Side-chain swaps in a nanobody against a DUF2384 protein

The target is a DUF2384 domain-containing protein from Acidobacteriota, possibly just one domain of it.

Target sequence: MNAANVQIGNWLGLQPPSSETEILRIVEGRLATSVIKRLASLGLKQTEIDETVIPSRTLQHRRSRREKLTMVESDRVLRLIRIVSSAEAVYGSRERALAWLRRPNARLGDRAPLSLLQTDTGSRIVEELLVQIDEGMFL

Starting nanobody: EVQLVESGGGLVQAGGSLRLSCVASGISIKDEWMAWYRQPPGNERDWVATINPVAGFYADSVKGRFTVSRDNAKNTLYLQMNSLEPEDTATYYCWDTDDVIWGQGTLVTVSS

The site spans helices and loops, where the target's hydrophobic Leu12, Leu14, Ile26 and Val35 mix with charged residues such as Arg25, Arg38, Arg66 and Lys68. All structures and effects of swaps here come from computer prediction, not experiment. Every swap is in the binder, numbered sequentially, and each candidate is compared with the parent sequence, the best design so far.

What's the predicted verdict on aspartate 31 to glutamate with asparagine 52 to serine? Asp31's backbone hydrogen-bonds to the target's Lys68, while Asn52 bonds to Arg25's backbone and rests on Gly29. Unfavorable: modelled binding is far weaker, with no reliable pose. Serine may be too short to keep Asn52's bond.

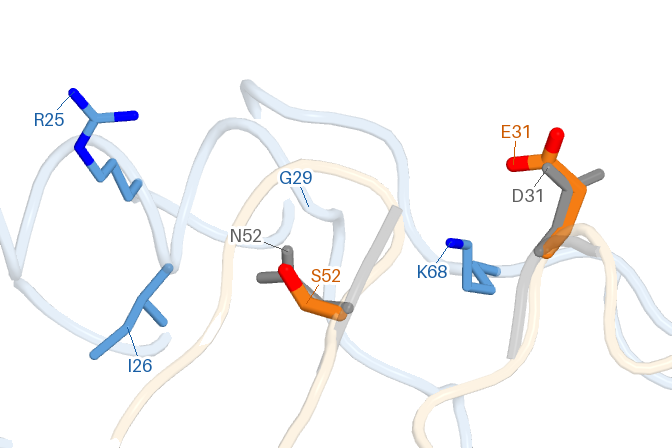
Asn52Ser and Asp31Glu overlaid on the parent's pose, with old side chains gray, new ones orange, and target Arg25, Gly29 and Lys68 blue. These views use one predicted model apiece and draw its polar contacts as dashes; a bond that most other predictions lack is treated as absent in the text.

True or false: alanine 59 to leucine, aspartate 98 to leucine and aspartate 99 to isoleucine strengthen predicted binding. Ala59 grazes the target's Gln15, Asp98 brushes Ala32 and Ser34, and Asp99 salt-bridges Arg66. False; it falls sharply, and placement becomes uncertain. Removing two acids near a basic surface may be responsible.

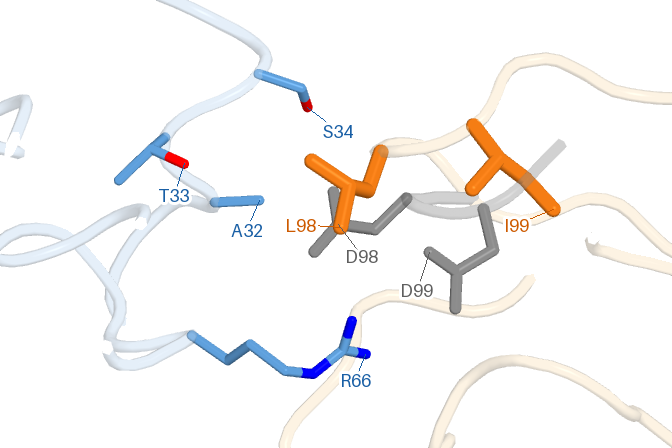
Asp98Leu and Asp99Ile with target Ala32, Ser34 and Arg66.

Do isoleucine 27 to leucine, phenylalanine 57 to isoleucine and aspartate 99 to tyrosine improve recognition? Ile27 has no stable partner, Phe57 lies against the target's Leu14, Arg25 and Ile26, and Asp99 pairs with Arg66. No, predicted recognition is much worse, without a dependable pose. Losing the ring or the charge could explain it.

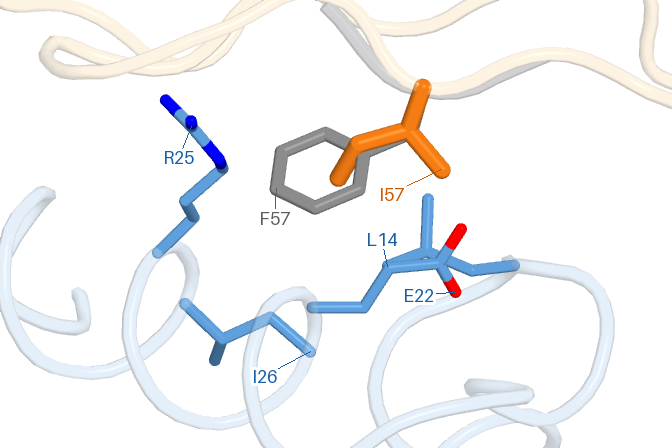
Phe57Ile overlaid on the parent's pose, with target Leu14, Arg25 and Ile26.

Might threonine 97 to tryptophan be expected to weaken binding? Thr97, in CDR3, makes no lasting target contact. No; this candidate should bind better. Trp97 hydrogen-bonds to the backbone of the target's Leu12 and nestles against Leu12, Leu14, Ala32 and Val35, apparently covering an unused hydrophobic patch. It joins the parent sequence.

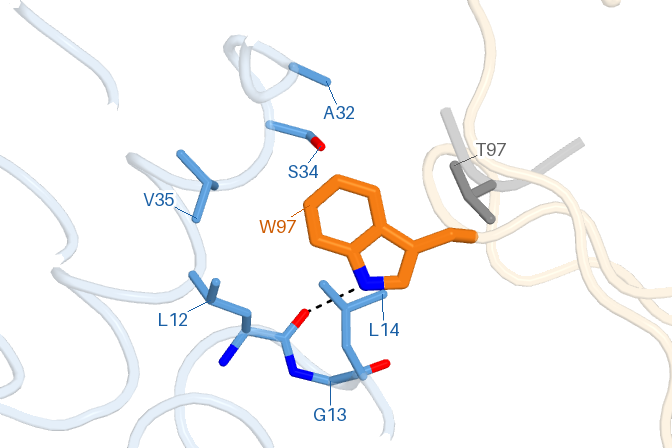
Thr97Trp with target Leu12, Leu14, Ala32 and Val35.

What's the verdict on tryptophan 33 to leucine with phenylalanine 57 to lysine? Trp33 covers the target's Leu14, Ile26 and Leu31 and bonds to Arg30's backbone; Phe57 now meets Glu22, Arg25 and Ile26. Unfavorable: predicted binding is far weaker, and no convincing complex emerges. Two rings disappear, and lysine may be repelled by Arg25.

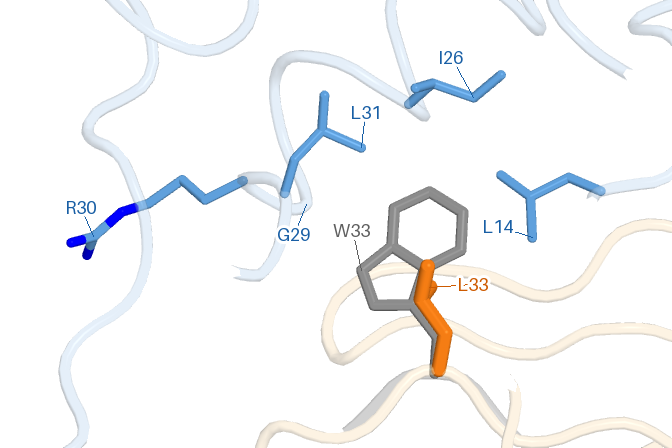
Trp33Leu overlaid on the parent's pose, with target Leu14, Ile26, Arg30 and Leu31.

True or false: glutamate 32 to tyrosine with tryptophan 97 to histidine strengthens binding. Glu32 salt-bridges the target's Arg66, and Trp97 covers the Leu12 patch. False; computed binding gets weaker. Tyr32 only skims Arg66, while His97 keeps the backbone bond but leans only on Gly13. Lost hydrophobic coverage and the broken bridge may both contribute.

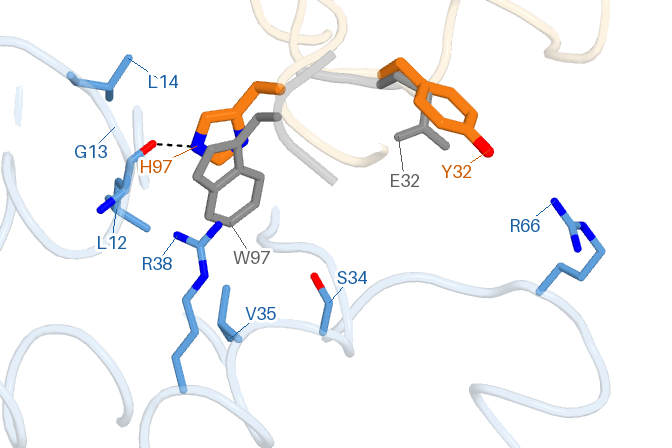
Trp97His and Glu32Tyr with target Leu12, Gly13, Val35 and Arg66.

Does tryptophan 97 to phenylalanine improve recognition? Trp97 offers the target's Leu12 patch both bulk and a hydrogen bond. No, predicted recognition worsens. Phe97 contacts the target's Trp11, Leu12 and Arg38 but loses that bond, and the binder's Lys63 gains a salt bridge to target Glu22. Tryptophan's size and ring NH probably both help.

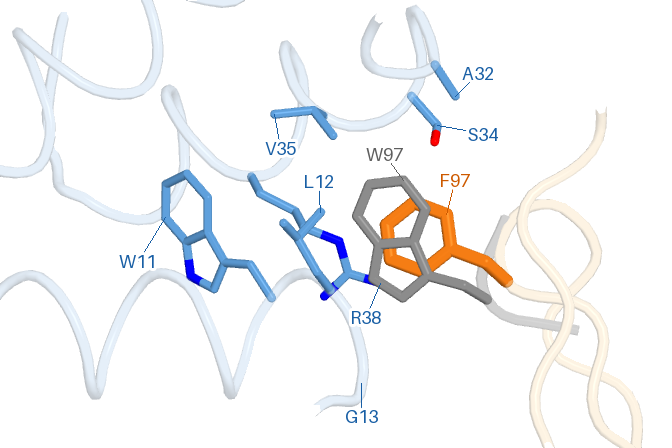
Trp97Phe with target Trp11, Leu12, Val35 and Arg38.

Might proline 53 to lysine, alanine 55 to isoleucine and phenylalanine 57 to leucine weaken binding? These CDR2 residues sit against the target's helix: Pro53 at Gly29, Ala55 at Arg25, and Phe57 across Glu22, Arg25 and Ile26. Yes, much poorer binding is expected, with the pose unresolved. Crowding or the missing ring could be the cause.

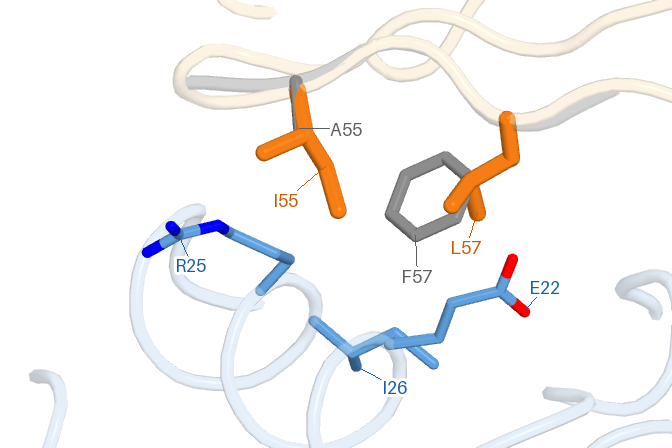
Phe57Leu and Ala55Ile overlaid on the parent's pose, with target Glu22, Arg25 and Ile26.

What's the verdict on aspartate 31 to asparagine, proline 53 to threonine and alanine 55 to arginine? The originals touch the target's Lys68, Gly29 and Arg25, respectively. Unfavorable: predicted binding drops steeply, leaving no trustworthy placement. A bulky positive side chain facing Arg25 is one plausible cause.

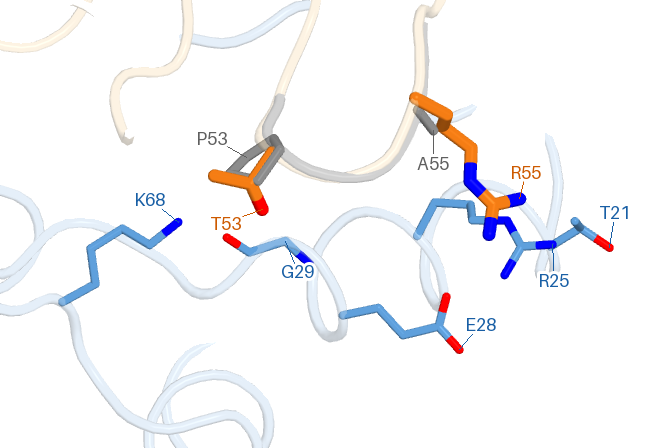
Pro53Thr and Ala55Arg overlaid on the parent's pose, with target Arg25, Glu28 and Gly29.

True or false: tryptophan 33 to tyrosine with phenylalanine 57 to aspartate strengthens binding. Both original rings touch the target's Ile26, with Trp33 also on Leu14 and Leu31, and Phe57 on Glu22 and Arg25. False; modelled binding is far weaker and the pose unreliable. Aspartate may be ill-suited beside Ile26 and Glu22.

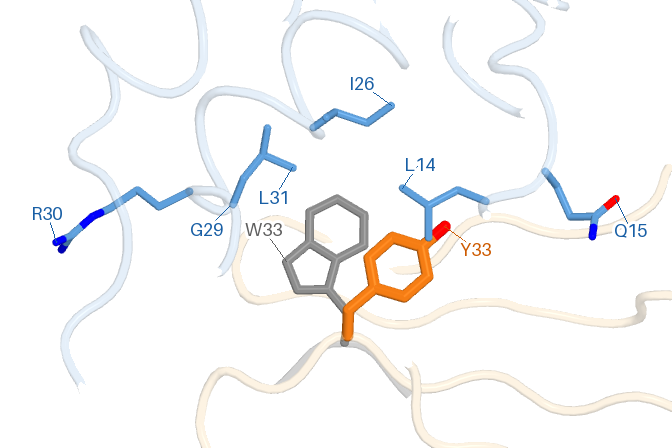
Trp33Tyr overlaid on the parent's pose, with target Leu14, Ile26 and Leu31.

Does isoleucine 27 to valine with alanine 55 to isoleucine improve recognition? Ile27 lacks a consistent partner, while Ala55 abuts the target's Arg25. No, predicted recognition is far worse, with no settled pose. Branched isoleucine may crowd the helix, though the two swaps cannot be separated.

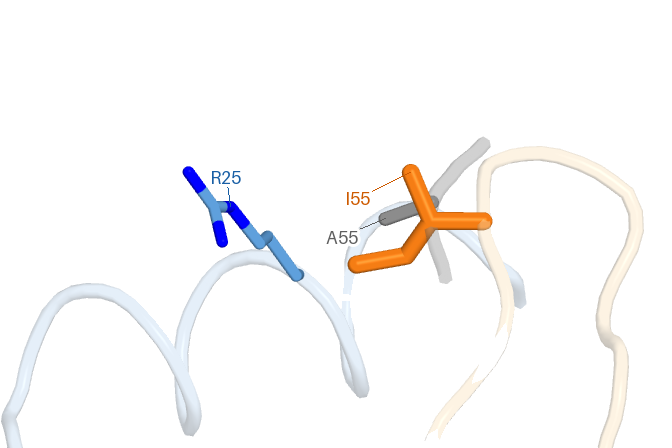
Ala55Ile with target Arg25.

Might glutamate 32 to asparagine with valine 100 to glutamate weaken binding? Glu32 pairs with the target's Arg66, and Val100 has no regular contact. No; the prediction is for better binding. Asn32 merely brushes Lys68, but Glu100 salt-bridges Arg38, and the binder's Asp98 gains a bridge to Lys68. The new charge pairs plausibly outweigh the lost one. Both swaps enter the parent sequence.

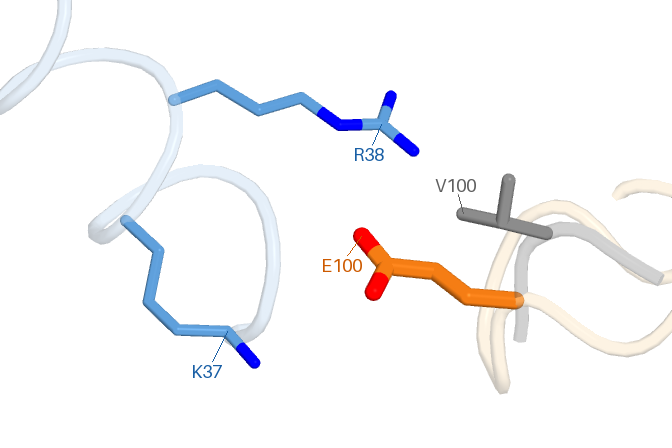
Val100Glu with target Lys37 and Arg38.

What's the verdict on tryptophan 33 to methionine, proline 53 to serine and phenylalanine 57 to tryptophan? Trp33 spans the target's Leu14, Ile26, Gly29, Arg30 and Leu31; Pro53 meets Gly29; Phe57 covers Glu22, Arg25 and Ile26. Favorable: stronger predicted binding. Met33 keeps only Leu14, Ser53 grazes Gly29 and Lys68, and Trp57 retains its predecessor's partners. The binder's Val54 reaches Gly29, but Trp97 and Asp98 lose some contacts, so the gain has no clear explanation. All three swaps carry forward.

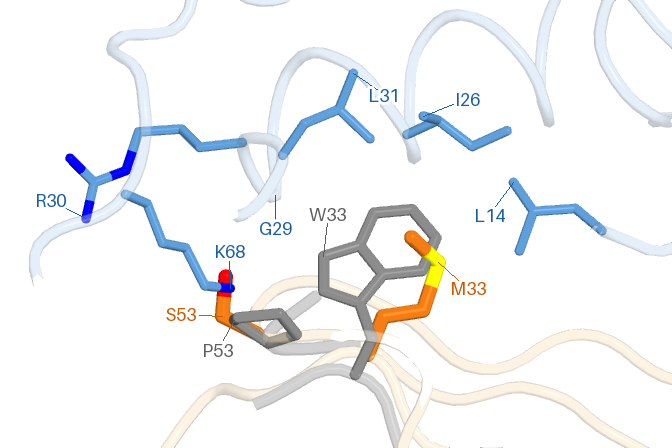
Trp33Met and Pro53Ser with target Leu14, Ile26, Gly29 and Leu31.

True or false: glycine 56 to leucine with aspartate 98 to leucine strengthens binding. Gly56 skims the target's Arg25; Asp98 rests on Ala32 and bonds through its backbone to Ser34. False; predicted binding is much weaker, without a credible pose. Leucine may strain CDR2 at 56 or suit the polar surroundings of 98 badly.

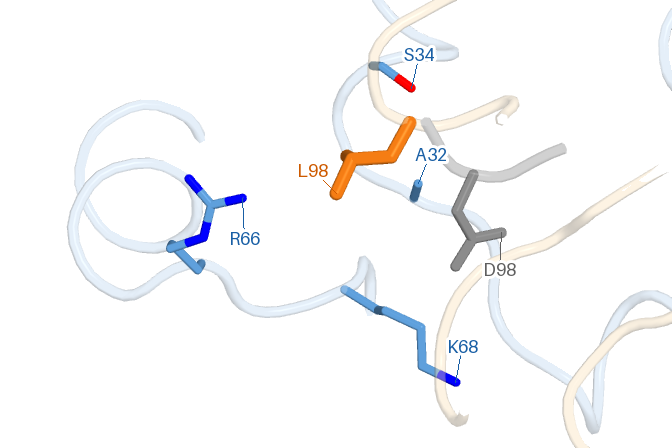
Asp98Leu with target Ala32, Ser34, Arg66 and Lys68.

Does serine 28 to asparagine with glycine 56 to alanine improve recognition? The originals only graze the target's Arg66 and Arg25, respectively. No; predicted recognition is about the same, and the parent sequence stays. Asn28 finds no lasting partner, Ala56 still skims Arg25, and the binder's Ile27 slips off Arg66. Modest changes at these edges seem tolerated.

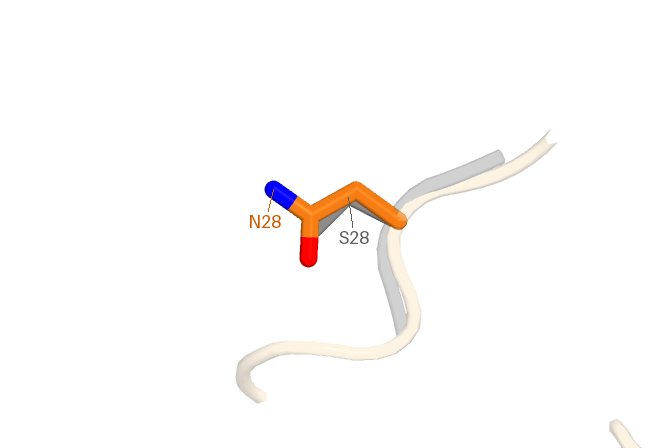
Ser28Asn, with no target residue near enough to draw.

Might alanine 55 to valine weaken binding? Ala55 sits against the target's Arg25. Yes, poorer binding is expected. Val55 keeps that contact and the binder's Ser53 gains a bond to target Gly29's backbone, but Val54 loses Arg25 and Gly29, and Ile27 loses Arg66. The extra bulk probably displaces the loop, consistent with the isoleucine and arginine candidates.

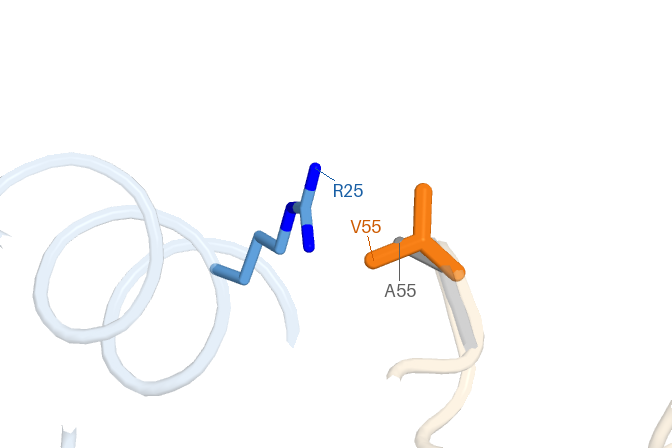
Ala55Val with target Arg25.

What's the verdict on serine 53 to valine with tryptophan 57 to phenylalanine? Ser53 brushes the target's Gly29 and Lys68, and Trp57 covers Glu22, Arg25 and Ile26. Indifferent: no real predicted change, so neither is kept. Both replacements retain those contacts, suggesting that either ring serves at 57.

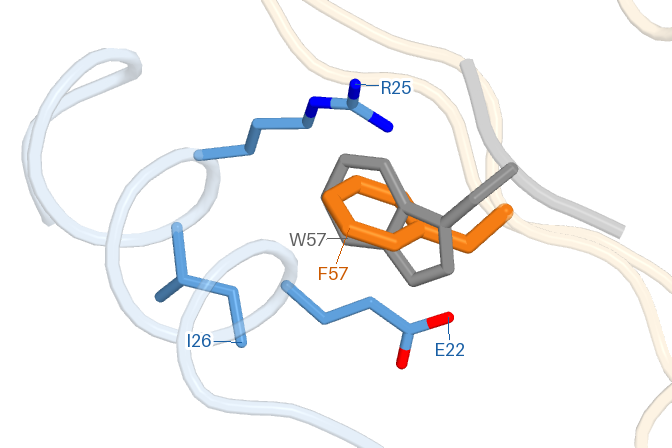
Trp57Phe with target Glu22, Arg25 and Ile26.

The best design carries Asn32, Met33, Ser53, Trp57, Trp97 and Glu100. It has a confidently modelled interface and is predicted to bind far better than the start.

Final nanobody: EVQLVESGGGLVQAGGSLRLSCVASGISIKDNMMAWYRQPPGNERDWVATINSVAGWYADSVKGRFTVSRDNAKNTLYLQMNSLEPEDTATYYCWDWDDEIWGQGTLVTVSS

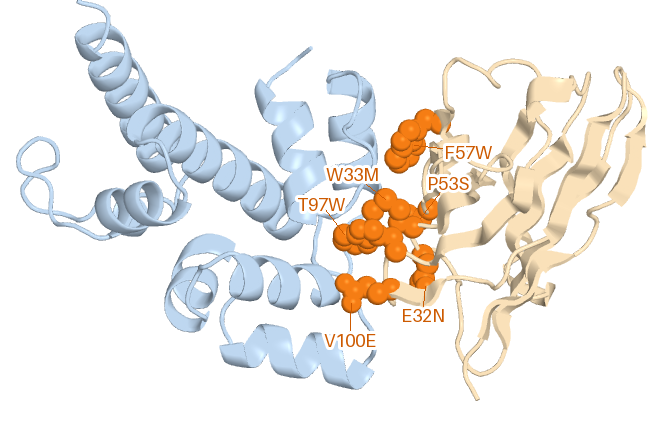
The final complex, target pale blue and binder pale orange, with side chains that differ from the start as orange spheres.

What does this target want? The predictions favor tryptophan at binder position 97, covering the target's Leu14, Leu31 and Val35 and bonding to Leu12's backbone. Along the target's Arg25 helix, they favor an aromatic ring at 57, small alanine at 55, and retaining Val54 and the hydrogen-bonding Asn52. Methionine can serve at 33, against Leu14. They also favor an acidic CDR3, with Asp98 beside the target's Ser34, Asp99 facing Arg66 and Glu100 facing Arg38.

The predictions argue against smaller rings at 97 and extra bulk at 55, each supported by a single swap. Nonaromatic residues at 57 and uncharged ones at 98 or 99 also look best avoided, though they appear only alongside other swaps.